Engineer: The target is a nucleotidyltransferase family protein from an Anaerolineae bacterium, possibly just one domain: MKTQTNVGLGIADIIGNKRDEVLALANKHGAYNVRVFGSVARNEAMPNSDVDFLVEWDFARISPWGGAGLDIELRELLGRSVDVVTIEDLHPLMRSSVLEEAITL

The starting design is a 76-residue minibinder: SMSPKEKRYRGYQGIKQGAKYAKDSEEGDELKEIADEYLELTQDYIENGGDLEELIEELLELIEEAPEIIDKVFNN

A model of the two together, with the target as the first chain:
């Protein structure tokens, strides 16, 4: 039986062929273990949806401005707003659902 | 203890998360403006260069505005 709901956008639509560029930008800024969560991970994204990234930081390598550069460069790369967080940045009630849905790039 | 870069990260994230938590409030709007200015200053430096030490001082000033606003978010 085939699903009838193919209208939402997912990783293939939003990230597409830019996966390696996303990972390179993350590494440049000291982030690793890059995952996508939220509407993009669930194939429910709208054309104007933010992209939610879950990362880990190597604070010895993080840039002087505290990671904000990654937000900027990912917005430029993907042409849409992004949200870059760690599990510790998330509200405790969201953590297990985010971890369950997150997709490793 | 925590390095200066880690402290700036946590300050910036606290502002972003506070703005999201208090979305549609005056305090949330103030925090969003601070986060947006933080990004604008950072982007200007990345694109146009300048004095890194001056950028860091400006970013710290923005982070230091937030604690009083964040206290209002969680105490009201």
């Amino acid at each position: 039986m085939k699903t009838q709901t193919n209208v939402g956008l997912g990783i293939a639509d939003i990230i597409g062929n830019k996966r390696d560029e996303v990972l390179a930008l993350a590494n440049k800024h000291g982030a690793y273990n890059v995952r996508v969560f939220g509407s993009v991970a669930r194939n429910e994204a709208m054309p104007n949806s933010d992209v939610d990234f879950l990362v880990e930081w190597d604070f010895a390598r993080i840039s002087p401005w505290g990671g904000a550069g990654l937000d900027i460069e990912l917005r430029e790369l993907l042409g849409r707003s992004v949200d870059v967080v760690t599990i510790e940045d998330l509200h405790p009630l969201m953590r297990s659902s985010v971890l369950e849905e997150a997709i490793t790039l | 203890s925590m390095s200066p870069k880690e402290k700036r990260y946590r300050g910036y994230q606290g502002i972003k998360q506070g703005a999201k938590y208090a979305k549609d409030s005056e305090e949330g709007d103030e925090l969003k403006e601070i986060a947006d200015e933080y990004l604008e200053l950072t982007q200007d430096y990345i694109e146009n260069g300048g004095d890194l030490e001056e950028l860091i001082e400006e970013l710290l000033e923005l982070i230091e505005e937030a604690p009083e606003i964040i206290d209002k978010v969680f105490n009201n």

How does it sit?

Analyst: Binder helix 1 runs along the target's W57 to G66 loop and reaches D71, D83 and D89. Helices 2 and 3 gather around target W65, with helix 2 also covering A68 and I72. All structures and binding outcomes here are computed predictions, not measurements.

Engineer: The opening round is K5->R + Y12->F. Binder K5 hydrogen-bonds to the backbone of target A60 and I62 and touches I62 and P64. Binder Y12 rests on A68 and hydrogen-bonds to D71. Do these substitutions loosen the hold?

Analyst: No, the predicted hold becomes firmer, and both carry forward. R5 keeps the I62 bond, loses the A60 bond and adds contact with S63. F12 stays on A68 without bonding to D71, so the hydroxyl seems dispensable. Neither substitution can be credited alone.

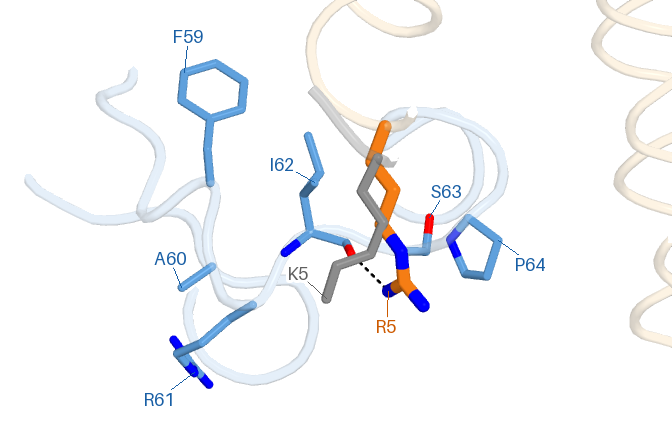
K5->R beside target I62, S63 and P64, with the old side chain gray, the new one orange and target residues blue. Dashes in these pictures mark polar contacts in a single prediction; some don't hold up in repeat predictions, and the text doesn't count them.

Engineer: Binder V73, on helix 3, has no steady target contact. After V73->I, does the binder attach better?

Analyst: No, it is predicted to attach about as before. Isoleucine makes no lasting contact either, which probably explains it. Valine stays.

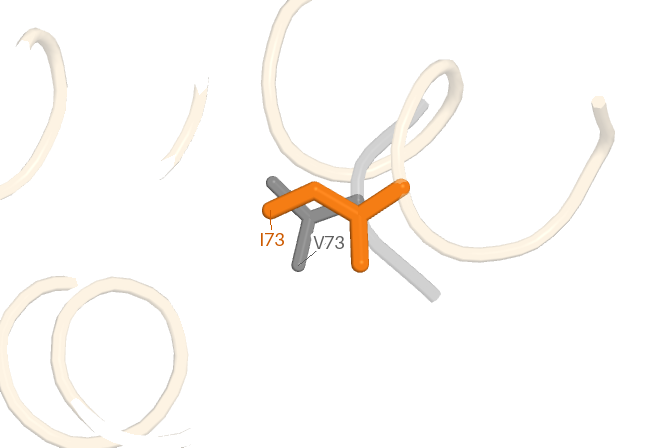
V73->I, with no target residue near enough to draw.

Engineer: Binder Q13 hydrogen-bonds to the backbone of target V84 and touches D89. Is Q13->Y likely to make the binder stickier?

Analyst: No, it is predicted to be far less sticky. Tyrosine meets V85 and D89 and bonds to the D89 backbone, but the V84 bond goes, as do bonds from binder K16 to V84 and binder Y9 to W57. The ring may be too bulky for this polar network.

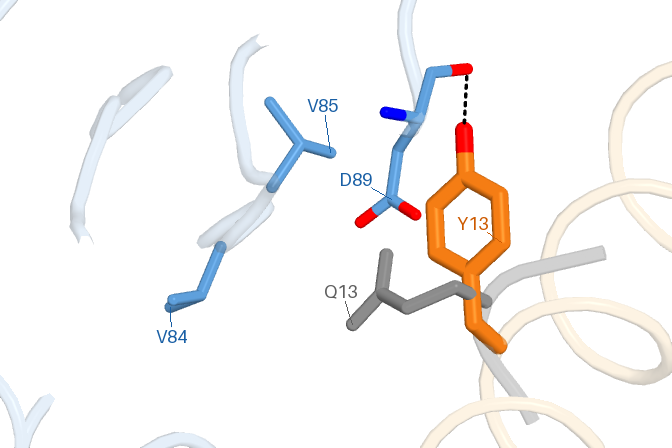
Q13->Y near target V84, V85 and D89.

Engineer: Binder E6 lies against target F59, and binder I56 against P64. Does E6->Q + I56->M impair binding?

Analyst: Yes, predicted binding is impaired. Q6 keeps F59 and M56 adds W65 to P64, but binder R5 loses contact with S63, and Y9 with D89. Helix 1 may shift, though either substitution could be responsible.

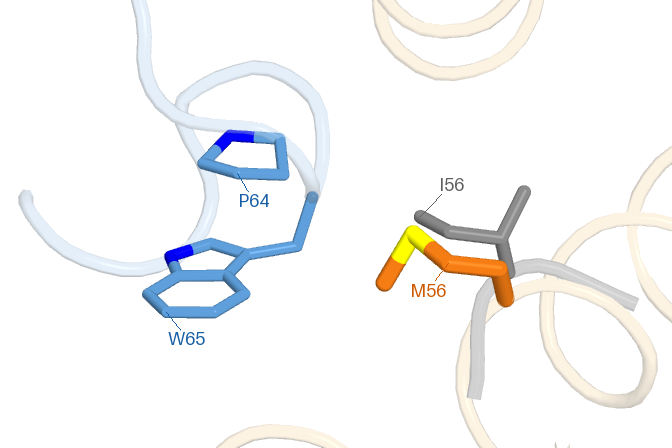
I56->M beside target P64 and W65.

Engineer: Binder Y9 hydrogen-bonds to target W57 and D89, nestling among those residues and F59, I62 and G66. Is Y9->I a gain, loss or wash?

Analyst: A large predicted loss. Isoleucine keeps the hydrophobic neighbors but forms neither bond and no longer reaches D89. This pocket apparently needs tyrosine's length and polar tip.

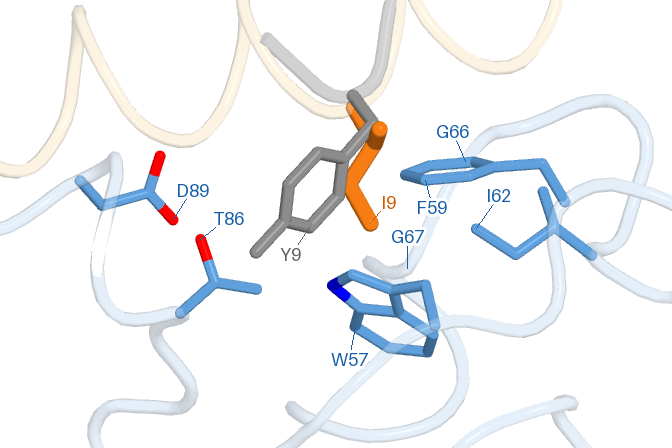
Y9->I among target W57, F59, I62, G66 and D89.

Engineer: Binder R5 bonds to the target's I62 backbone and lies along I62, S63 and P64. Would I regret ordering R5->Y?

Analyst: Probably, since predicted binding gets worse. Tyrosine touches the same residues without the bond. A bulky ring may fit this loop poorly, though the contacts don't settle the cause.

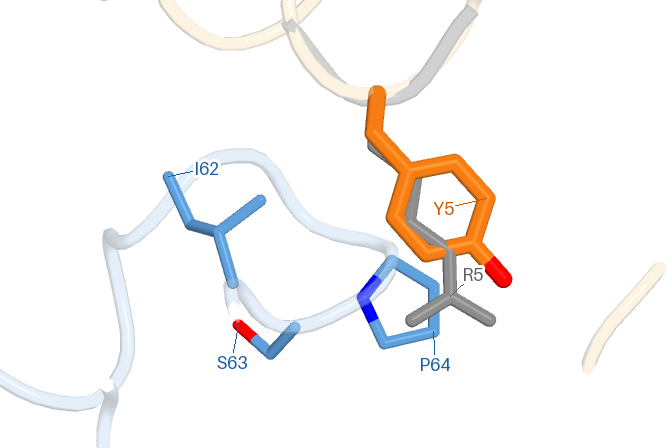
R5->Y beside target I62, S63 and P64.

Engineer: Binder T42, on helix 2, sits against target W65 and I72. Does T42->I weaken the hold?

Analyst: Yes, the modelled hold is reduced. Isoleucine keeps both contacts, but binder I46 comes off W65, suggesting that the larger side chain crowds a tight spot.

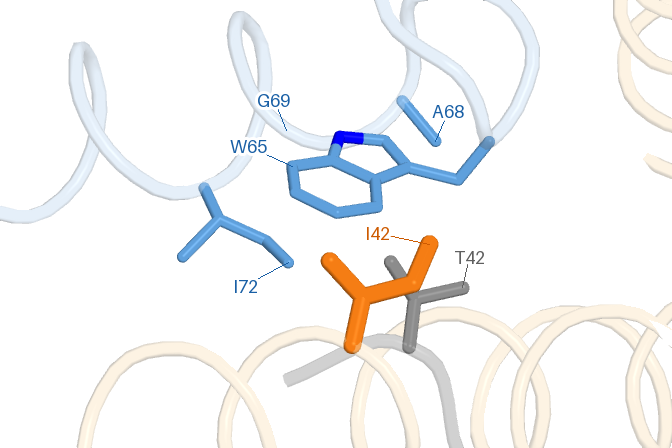
T42->I near target W65, A68, G69 and I72.

Engineer: Binder P67, in helix 3, makes no lasting contact with the target. Does the binder attach better with P67->A?

Analyst: Yes, it is predicted to attach better, and this becomes the best design so far. Alanine is also off the interface, and binder I56 loses its touch on P64, so contacts don't explain the gain. Replacing proline may make the helix more regular.

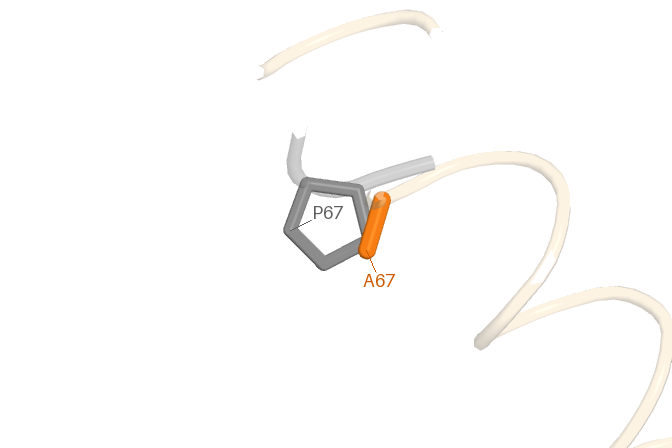
P67->A, with no target residue within drawing range.

Engineer: Binder Y38 hydrogen-bonds to the backbone of target W65 and leans on A68. Should Y38->F be stickier?

Analyst: No, it is expected to be less sticky. Phenylalanine keeps A68 but lacks the hydroxyl, which probably helps pin the target's loop.

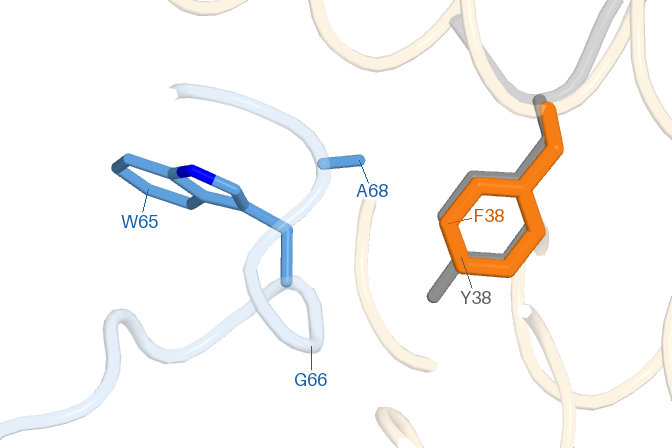
Y38->F near target W65, G66 and A68.

Engineer: Binder L39 rests on target I72. Does L39->A hurt binding?

Analyst: Yes, predicted binding suffers badly. Alanine only grazes I72, and binder L55 loses W65. Leucine's bulk likely fills space needed to seat the helices on this hydrophobic patch.

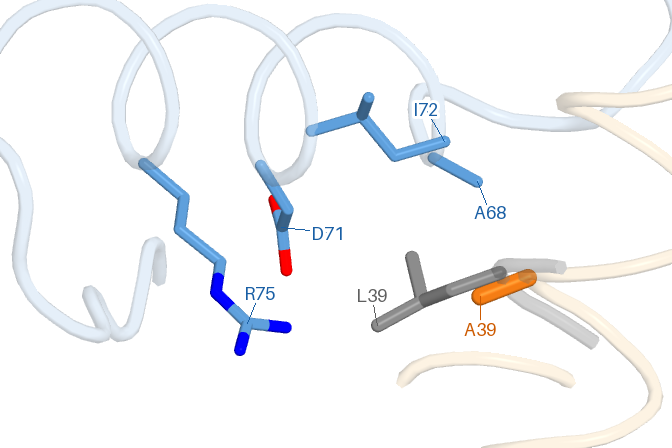
L39->A facing target A68, D71, I72 and R75.

Engineer: Back to binder T42, against target W65 and I72. Is T42->V a gain, loss or wash?

Analyst: A predicted wash, so threonine stays. Valine is about the same size and keeps both contacts. Taken with isoleucine, this suggests size matters more here than the hydroxyl.

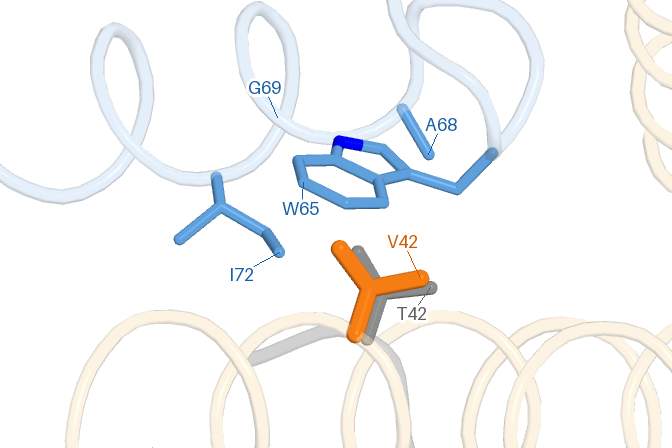
T42->V near target W65, A68, G69 and I72.

Engineer: Binder R5 still has its backbone bond to target I62 and its contacts from I62 to P64. Is R5->D an order I'd regret?

Analyst: No, it improves predicted binding and joins the best design so far. Aspartate touches only S63 and P64, while binder Y38 regains contact with W65. The I62 bond is evidently optional, so its absence alone can't explain tyrosine's result. A short side chain may fit better, and negative charge often stabilizes the start of a helix.

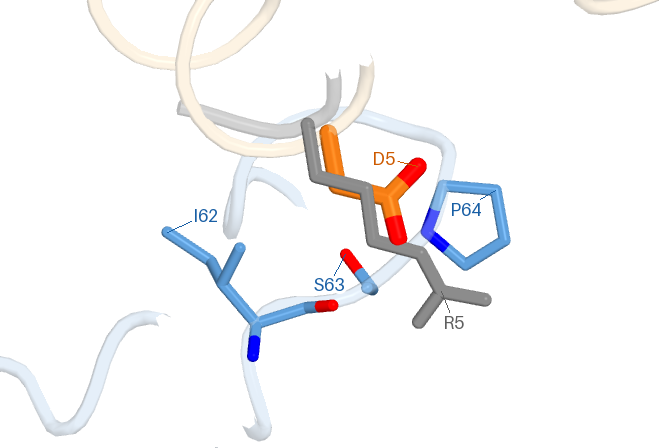
R5->D beside target I62, S63 and P64.

Engineer: Binder Q13 bonds to the target's V84 backbone and touches D89, while binder K20 forms a salt bridge with D83. Does Q13->Y + K20->E loosen the hold?

Analyst: Yes, the predicted hold is greatly reduced. Y13 again trades the V84 bond for the D89 backbone, and E20 finds no steady partner. Binder Y9 loses its W57 bond, and D5 leaves the loop. Glutamate should suit acidic D83 poorly, but Q13->Y was already very costly alone, so the share due to K20->E is unknown.

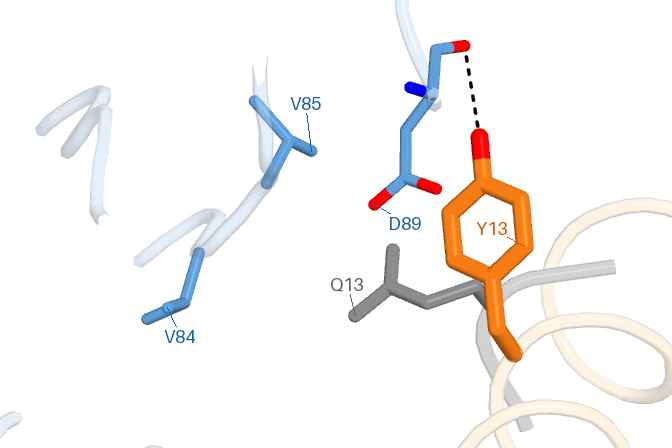
Q13->Y, from the paired substitution, near target V84, V85 and D89.

Engineer: Binder R8 hydrogen-bonds to the backbone of target P64, and binder T42 touches W65 and I72. Does R8->Y + T42->V attach better?

Analyst: No, far less well in the prediction. Y8 lies on W65 without the P64 bond, and V42 adds A68. Contacts appear elsewhere, including a salt bridge from binder D36 to target R75, but D5 leaves the loop and Y38 stops resting on W65. Since T42->V was neutral earlier, suspicion falls on R8->Y.

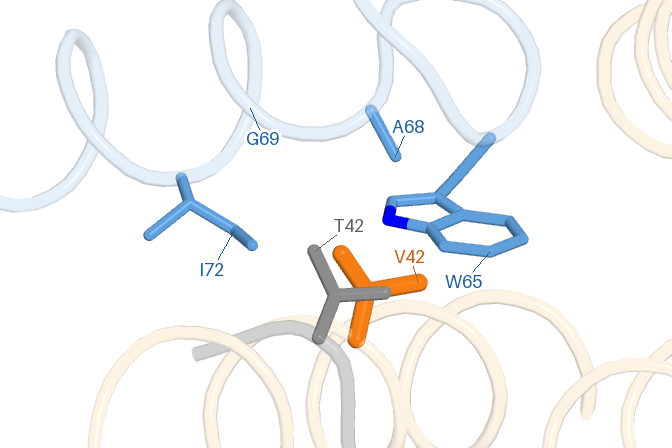
T42->V, from the paired substitution, near target W65, A68, G69 and I72.

Engineer: Binder I46 touches target W65. Is I46->M likely to be stickier?

Analyst: No, predicted stickiness is about unchanged, and isoleucine stays. Methionine keeps W65 and reaches G69 and E73, while binder D5 loses P64. The extra reach seems to bring no net benefit.

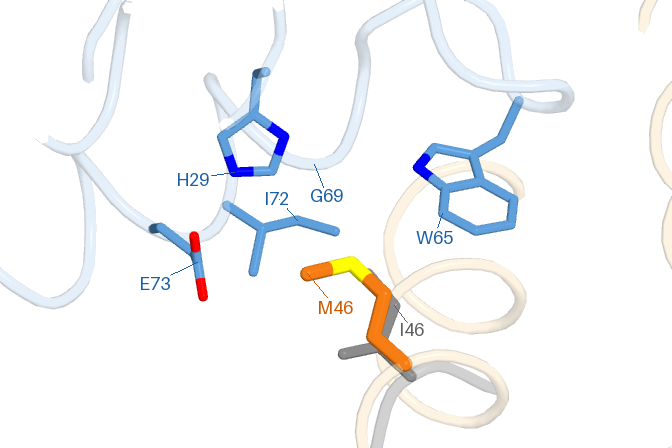
I46->M near target W65, G69, I72 and E73.

Engineer: Does R8->Y alone, replacing the binder arginine that bonds to the target's P64 backbone, impair binding?

Analyst: Yes, predicted binding is severely impaired. The binder gets no reliable placement, so new contacts can't be described. Together with the paired substitution, this suggests that arginine's long reach to the backbone helps anchor the loop.

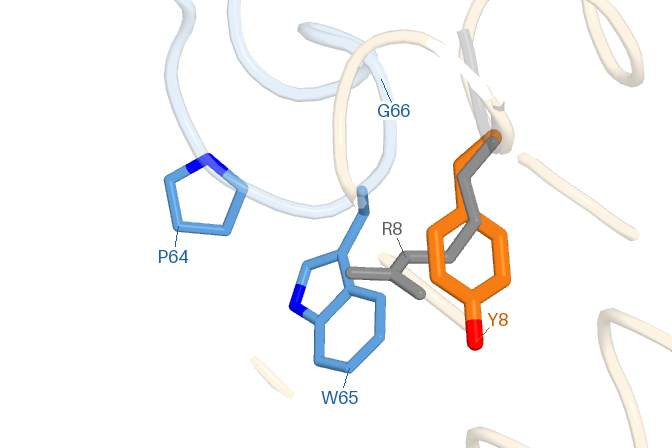
R8->Y near target P64, W65 and G66.

Engineer: Which design is best overall?

Analyst: The one carrying K5->D + Y12->F + P67->A, with a confidently modelled interface and far better predicted binding than the start. Its sequence is: SMSPDEKRYRGFQGIKQGAKYAKDSEEGDELKEIADEYLELTQDYIENGGDLEELIEELLELIEEAAEIIDKVFNN

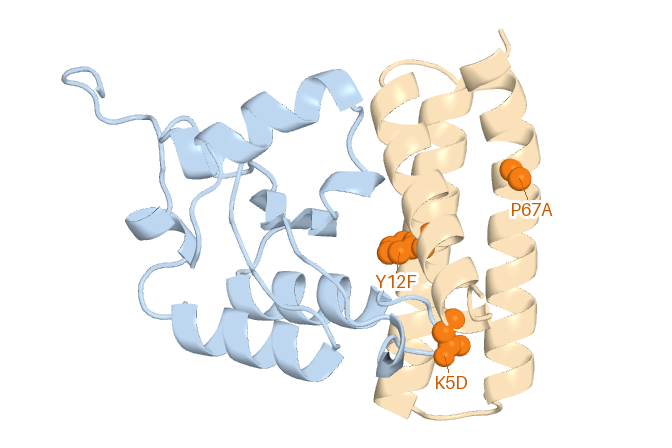
The final complex, with the target pale blue, the binder pale orange and side chains that differ from the start as orange spheres.

Engineer: So what does this target want from a binder?

Analyst: The predictions favor precise hydrogen bonds surrounded by snug hydrophobic packing. On the binder, keep R8 and Y38 for the target backbone at P64 and W65, Y9 for W57 and D89, and Q13 for the V84 backbone. Binder K16 and K20 complement the acidic patch at target D71 and D83, though neither was varied alone.

Target W65 and I72 call for leucine's bulk at binder position 39 and a small threonine or valine at 42, with isoleucine or methionine at 46. Aspartate is favored at 5, phenylalanine is accommodated at 12, and alanine beats proline at 67, away from the interface. Avoid tyrosine at 5, 8 or 13, enlarging 42, shrinking 39, or giving up the tyrosines at 9 and 38.